Researcher: Which surface of the target, an ABM domain-containing protein from Pyricularia, does the binder cover?

Modeller: It covers a helical stretch and the neighbouring strands, where hydrophobic side chains are bordered by charged and polar ones. The structures and binding effects we discuss may be plausible, but all are computed and none measured.

Researcher: The target sequence is: MSTTKVKSQKCTFLVSCTLHHGKTDEYLAVMQRVIEYLSKEEPDFLHIEMMRAEDSPNKITYLEHWAKPVDAVLKTLSSHQQLGEYLKAIEPLLAEKRHVEFLQSFGGPWARTRDGNFSKM

The starting design, a 90-residue minibinder, is: NMSKRMKRLVKVAKKLFKFVGDTEPDEDSDDFQGLMILLTWIVQVDNEKDRDRIIKLAAKFLLKQFPKSKKTEKEVIKEIKKLIKEYEKQ

How do they fit together?

Modeller: The binder's second helix lies against target L74, L77, L87 and V100. Its first helix reaches target E91 and K97, and its third meets D71 and F102.

Researcher: What does Q to L at position 33, in the binder's second helix, do?

Modeller: The replacement is predicted to be beneficial. Like glutamine, leucine rests against target Q81, and a nonpolar side chain may be cheaper to shield from water there. Binder D28 and D46 also gain salt bridges to target K88 and K97, so the cause may not be local. This design becomes the current lead.

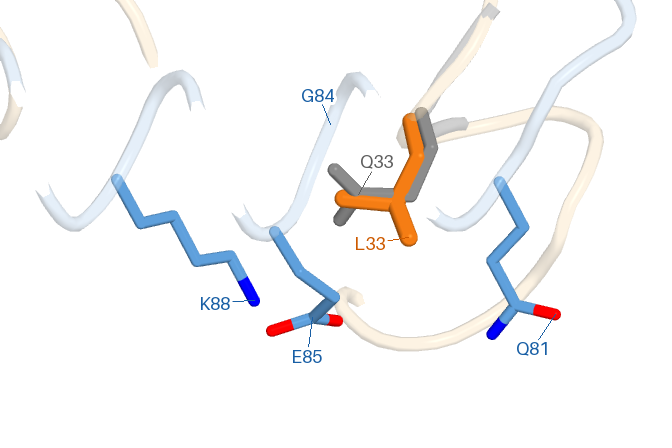
Q to L at position 33 beside target Q81, G84, E85 and K88, with the old side chain gray, the new one orange and target residues blue. Here and below, any dashes link polar atoms that lie close in one sampled model; the text goes by what most predictions agree on, which may be fewer bonds.

Researcher: And W to F at position 41, along the same helix?

Modeller: This design is predicted to bind better and takes over as the current lead. Phenylalanine keeps tryptophan's contacts with target F13, L74, L77 and V100 but no longer reaches F102, and binder Q44 loses its hydrogen bond to target R98. Since contacts are only lost, I infer that the smaller ring fits this hydrophobic pocket more comfortably.

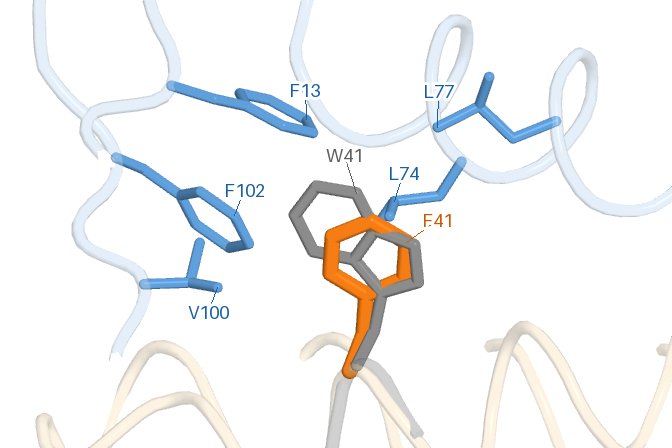
W to F at position 41, with target F13, L74, L77, V100 and F102.

Researcher: What about D to N at position 50, in the third helix?

Modeller: It is predicted to be neutral, so D50 stays. Both similarly sized side chains lie against target F102, suggesting that the charge matters little there.

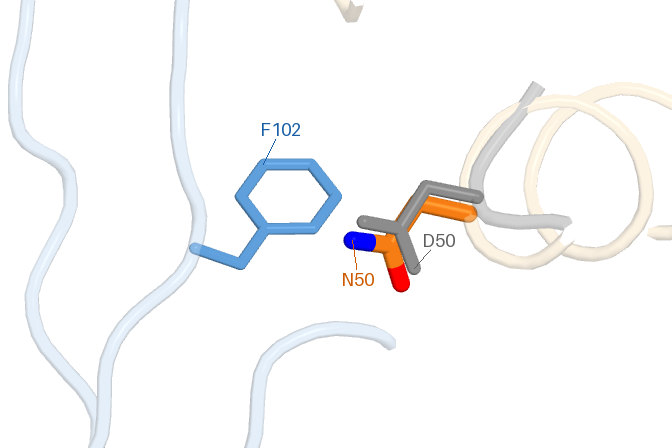
D to N at position 50 beside target F102.

Researcher: How does R to Y at position 53, a turn further on, fare?

Modeller: Predicted binding is weaker, so the current lead keeps arginine. R53 forms a salt bridge with target D71, whereas tyrosine offers an uncharged hydrogen bond, probably a poorer match for that carboxylate. Binder L38 also loses contact with target L74.

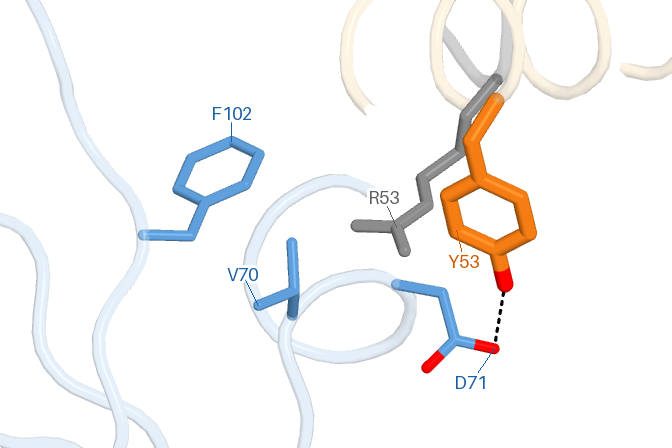
R to Y at position 53, with target V70, D71 and F102.

Researcher: Back in the second helix, what about L to F at position 38?

Modeller: Predicted binding is about the same, and leucine stays. The ring covers target L74 and S78 just as leucine does, so its extra bulk seems to add little. Elsewhere, binder S3 gains a hydrogen bond to target E91, while binder I37 leaves target G84.

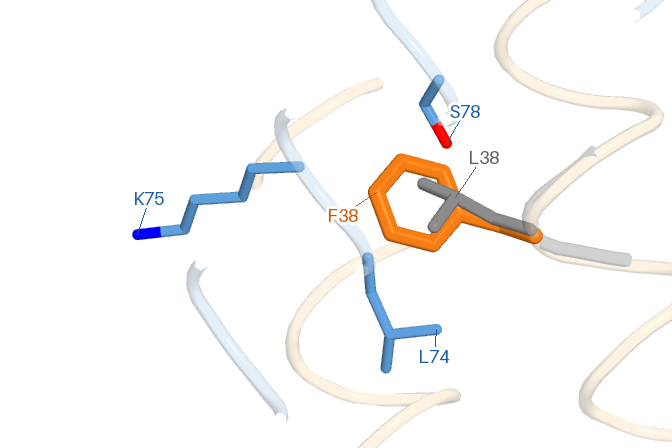
L to F at position 38, with target L74, K75 and S78.

Researcher: And D to N at position 46, in the loop after that helix?

Modeller: That is predicted to be neutral and is not kept. Aspartate makes a salt bridge with target K97 and a hydrogen bond with H99, while asparagine only grazes H99 and V100. The contacts don't explain why this loss costs so little.

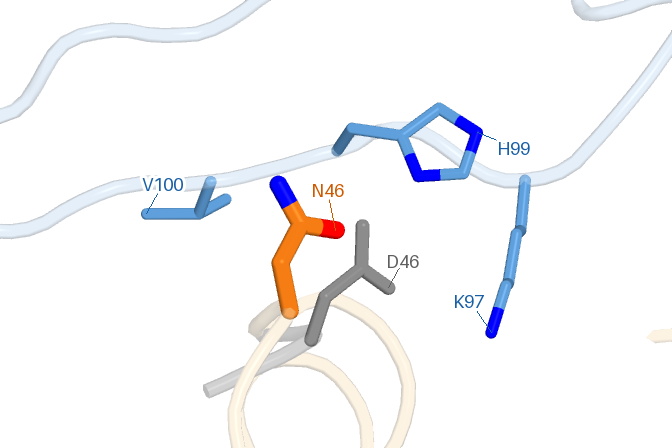
D to N at position 46, with target K97, H99 and V100.

Researcher: Near the binder's N terminus, what does S to T at position 3 do?

Modeller: It makes no real difference to predicted binding, so serine remains. Serine only brushes target E91 and P92; threonine, with its added methyl group, sits more firmly against them. Binder R5 loses a hydrogen bond to the target's E91 backbone, which may offset that.

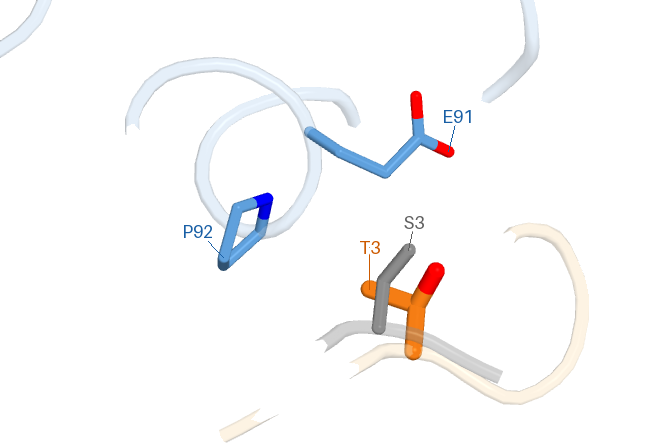
S to T at position 3 beside target E91 and P92.

Researcher: What about R to L at position 5, in the first helix?

Modeller: The replacement is predicted to be deleterious and is dropped. Arginine forms a salt bridge with target E91, hydrogen-bonds to the backbone of E91 and L94, and lies along E96 and K97. Leucine, shorter and unable to make those polar bonds, hardly reaches K97, which likely explains the result.

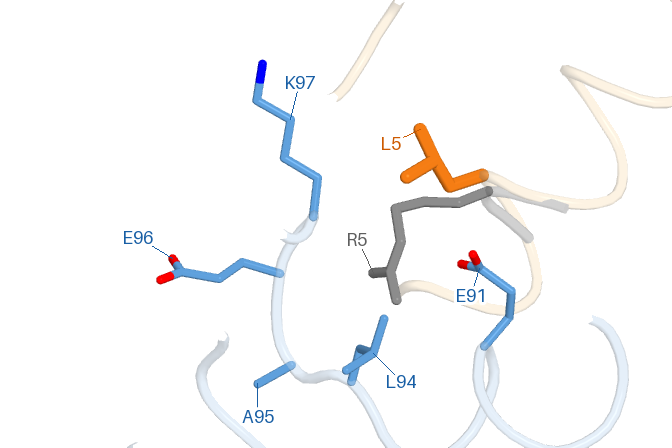
R to L at position 5, with target E91, L94, A95, E96 and K97.

Researcher: And S to N at position 3?

Modeller: This design is predicted to bind about as well as the current lead, which stands. Asparagine turns serine's faint contact into a hydrogen bond with the target's E91 backbone and packing against P92. In a loop near the chain's end, such a bond may do little more than replace one to water.

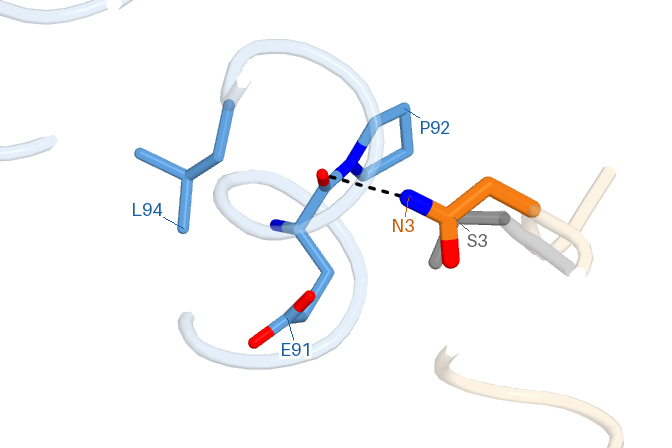
S to N at position 3, with target E91, P92 and L94.

Researcher: How about L to M at position 33?

Modeller: The predicted effect is neutral, so leucine stays. Leucine touches target Q81 and G84, and the longer methionine extends to E85 and K88 as well. Either nonpolar side chain appears adequate, with no evident reward for reaching those charged neighbours.

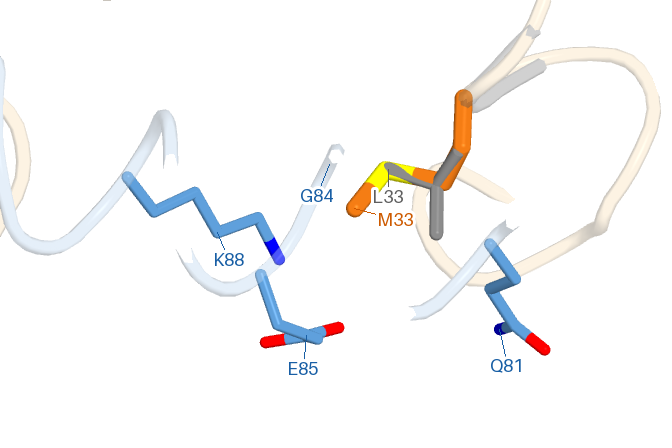
L to M at position 33, with target Q81, G84, E85 and K88.

Researcher: What happens with F to Y at position 41?

Modeller: Predicted binding is essentially unchanged, and phenylalanine is retained. Tyrosine contacts the same target residues, F13, L74, L77 and V100, and binder Q44 regains its hydrogen bond to target R98. The pocket seems to accept a single ring with or without a hydroxyl.

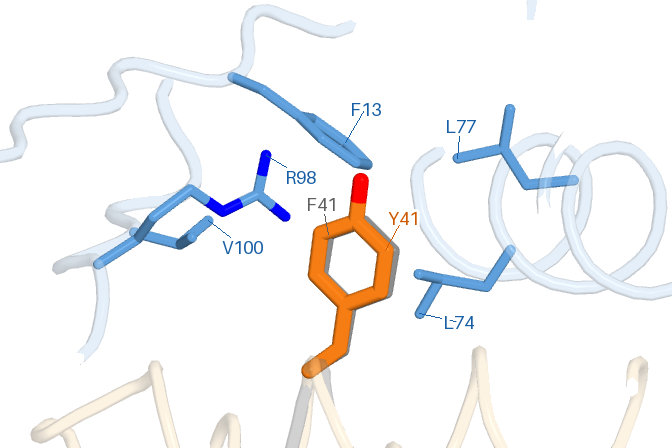
F to Y at position 41, with target F13, L74, L77, R98 and V100.

Researcher: And Q to D at position 44, where the second helix ends?

Modeller: Predicted binding is stronger, making this design the current lead. Glutamine lies against target R98 and V100; aspartate forms a salt bridge with R98 and keeps the backbone hydrogen bond to V100. Binder D46 gains its own backbone bond to target V100, though binder V43 loses one to target K97. The new charge pair and backbone pairing plausibly outweigh that loss and the like charge of nearby target E91.

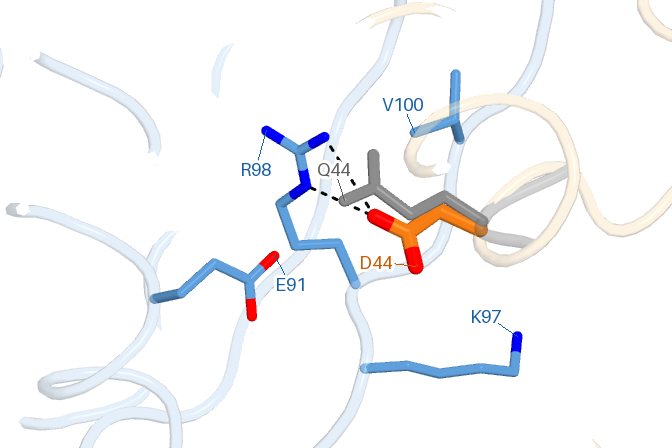
Q to D at position 44, with target E91, K97, R98 and V100.

Researcher: What does D to Q at position 50 do?

Modeller: The design is predicted to bind worse and is set aside. Glutamine still touches target F102 and adds a hydrogen bond to its backbone. However, binder D46 loses its backbone bond to target V100, and binder R53 packs less against target D71. Asparagine's earlier result suggests that length matters more than charge, with the longer side chain perhaps displacing its neighbours.

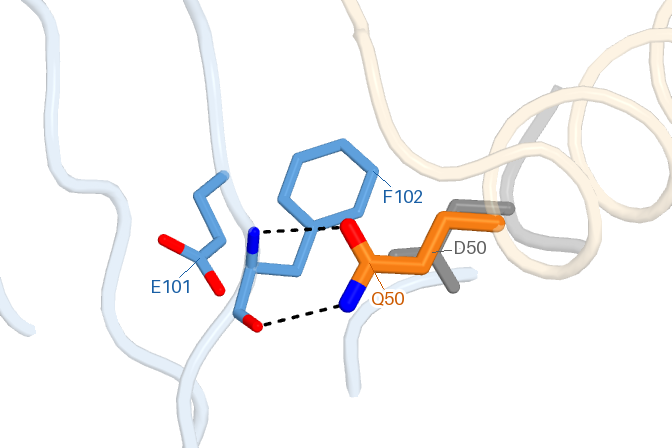
D to Q at position 50, with target E101 and F102.

Researcher: And D to N at position 50, now with D44 in place?

Modeller: It is again predicted to be neutral, so D50 remains. Asparagine preserves the contact with target F102. Binder D46 loses its backbone bond to target V100 here too, while binder V43 recovers its bond to target K97, so losing the former cannot alone explain glutamine's result.

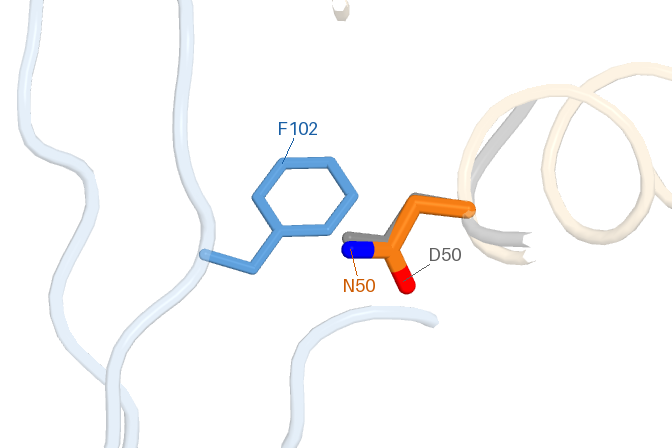
D to N at position 50 next to target F102.

Researcher: What about I to W at position 37, in the second helix?

Modeller: This is predicted to be deleterious, and isoleucine stays. Both residues contact target L77, S78 and L83, but tryptophan trades G84 for L87. Binder L33 comes away from target Q81 and E85, and binder L38 from target L74, suggesting that the bulky ring unseats the helix.

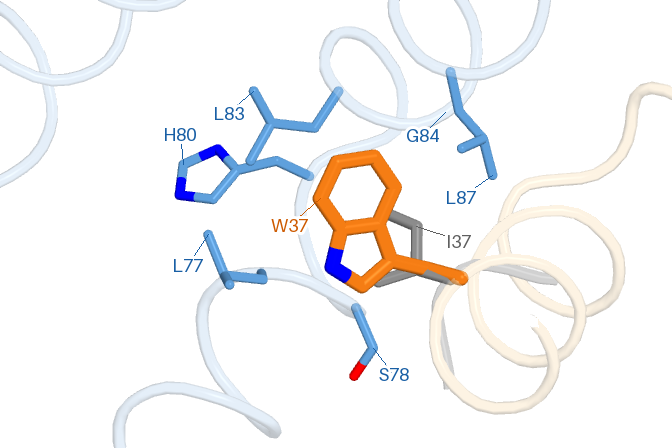
I to W at position 37, with target L77, S78, H80, L83, G84 and L87.

Researcher: How does S to G at position 3 fare?

Modeller: Its predicted effect is neutral, and it is not carried forward. Without a side chain, the position loses even its light touch on target E91 and P92, while binder M2 settles against target A95, E96 and K97. Serine appears to contribute little.

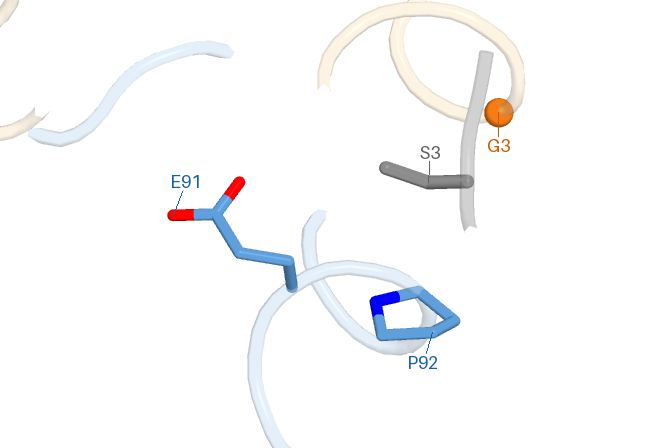
S to G at position 3 beside target E91 and P92.

Researcher: And S to M at position 3?

Modeller: Predicted binding holds about level, leaving the current lead unchanged. Methionine merely skims target P92 and leaves E91. Binder M2 meets target L94, A95 and E96, while binder I37 loses target S78. The terminus seems able to rearrange with little consequence.

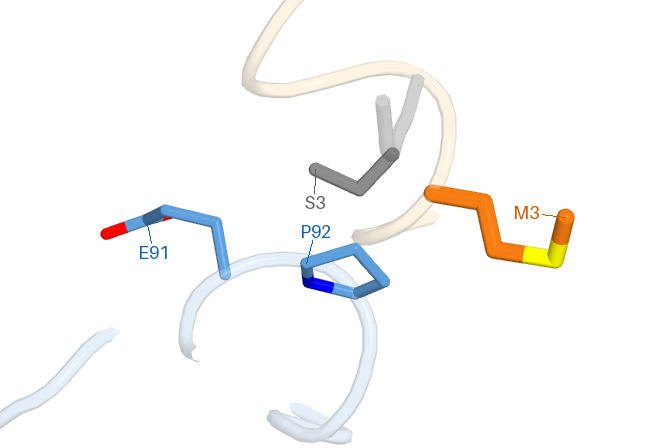
S to M at position 3 beside target E91 and P92.

Researcher: What about F to R at position 61, in the third helix?

Modeller: It is predicted to be neutral and is not adopted. Phenylalanine scarcely meets target S78, whereas arginine hydrogen-bonds to its side chain and backbone. At the interface's edge, those bonds may only repay the cost of shedding water and ordering a flexible side chain.

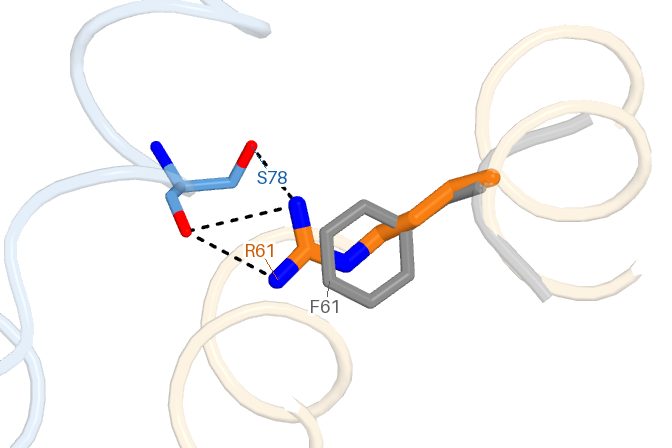
F to R at position 61 beside target S78.

Researcher: Which design is best overall?

Modeller: The one carrying Q to L at position 33, W to F at position 41 and Q to D at position 44. It is predicted to bind far better than the start, with a confidently modelled interface.

Its sequence is: NMSKRMKRLVKVAKKLFKFVGDTEPDEDSDDFLGLMILLTFIVDVDNEKDRDRIIKLAAKFLLKQFPKSKKTEKEVIKEIKKLIKEYEKQ

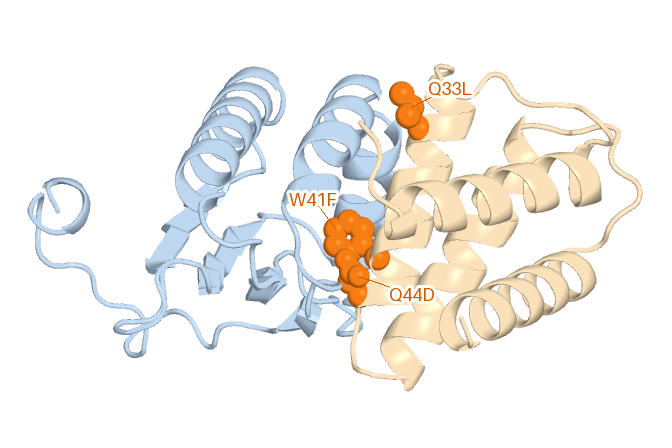
The final complex, with the target pale blue, the binder pale orange and side chains that differ from the start as orange spheres.

Researcher: So what does this target want from a binder?

Modeller: The predictions favor a well-fitted hydrophobic centre: a single aromatic ring at binder position 41 against target F13, L74, L77 and V100, a moderately sized residue such as isoleucine at 37, and leucine or methionine at 33. Around it, they favor complementary charges, with binder R5 facing target E91, binder R53 facing target D71, and binder D44 facing target R98 while its backbone pairs with V100. Position 50 suits a short side chain against target F102, and positions 3, 38, 46 and 61 tolerate the replacements tried.

They disfavor tryptophan at 37 or 41, glutamine at 50, and trading the arginines at 5 and 53 for uncharged residues. Extra contacts at the rim do not by themselves improve predicted binding.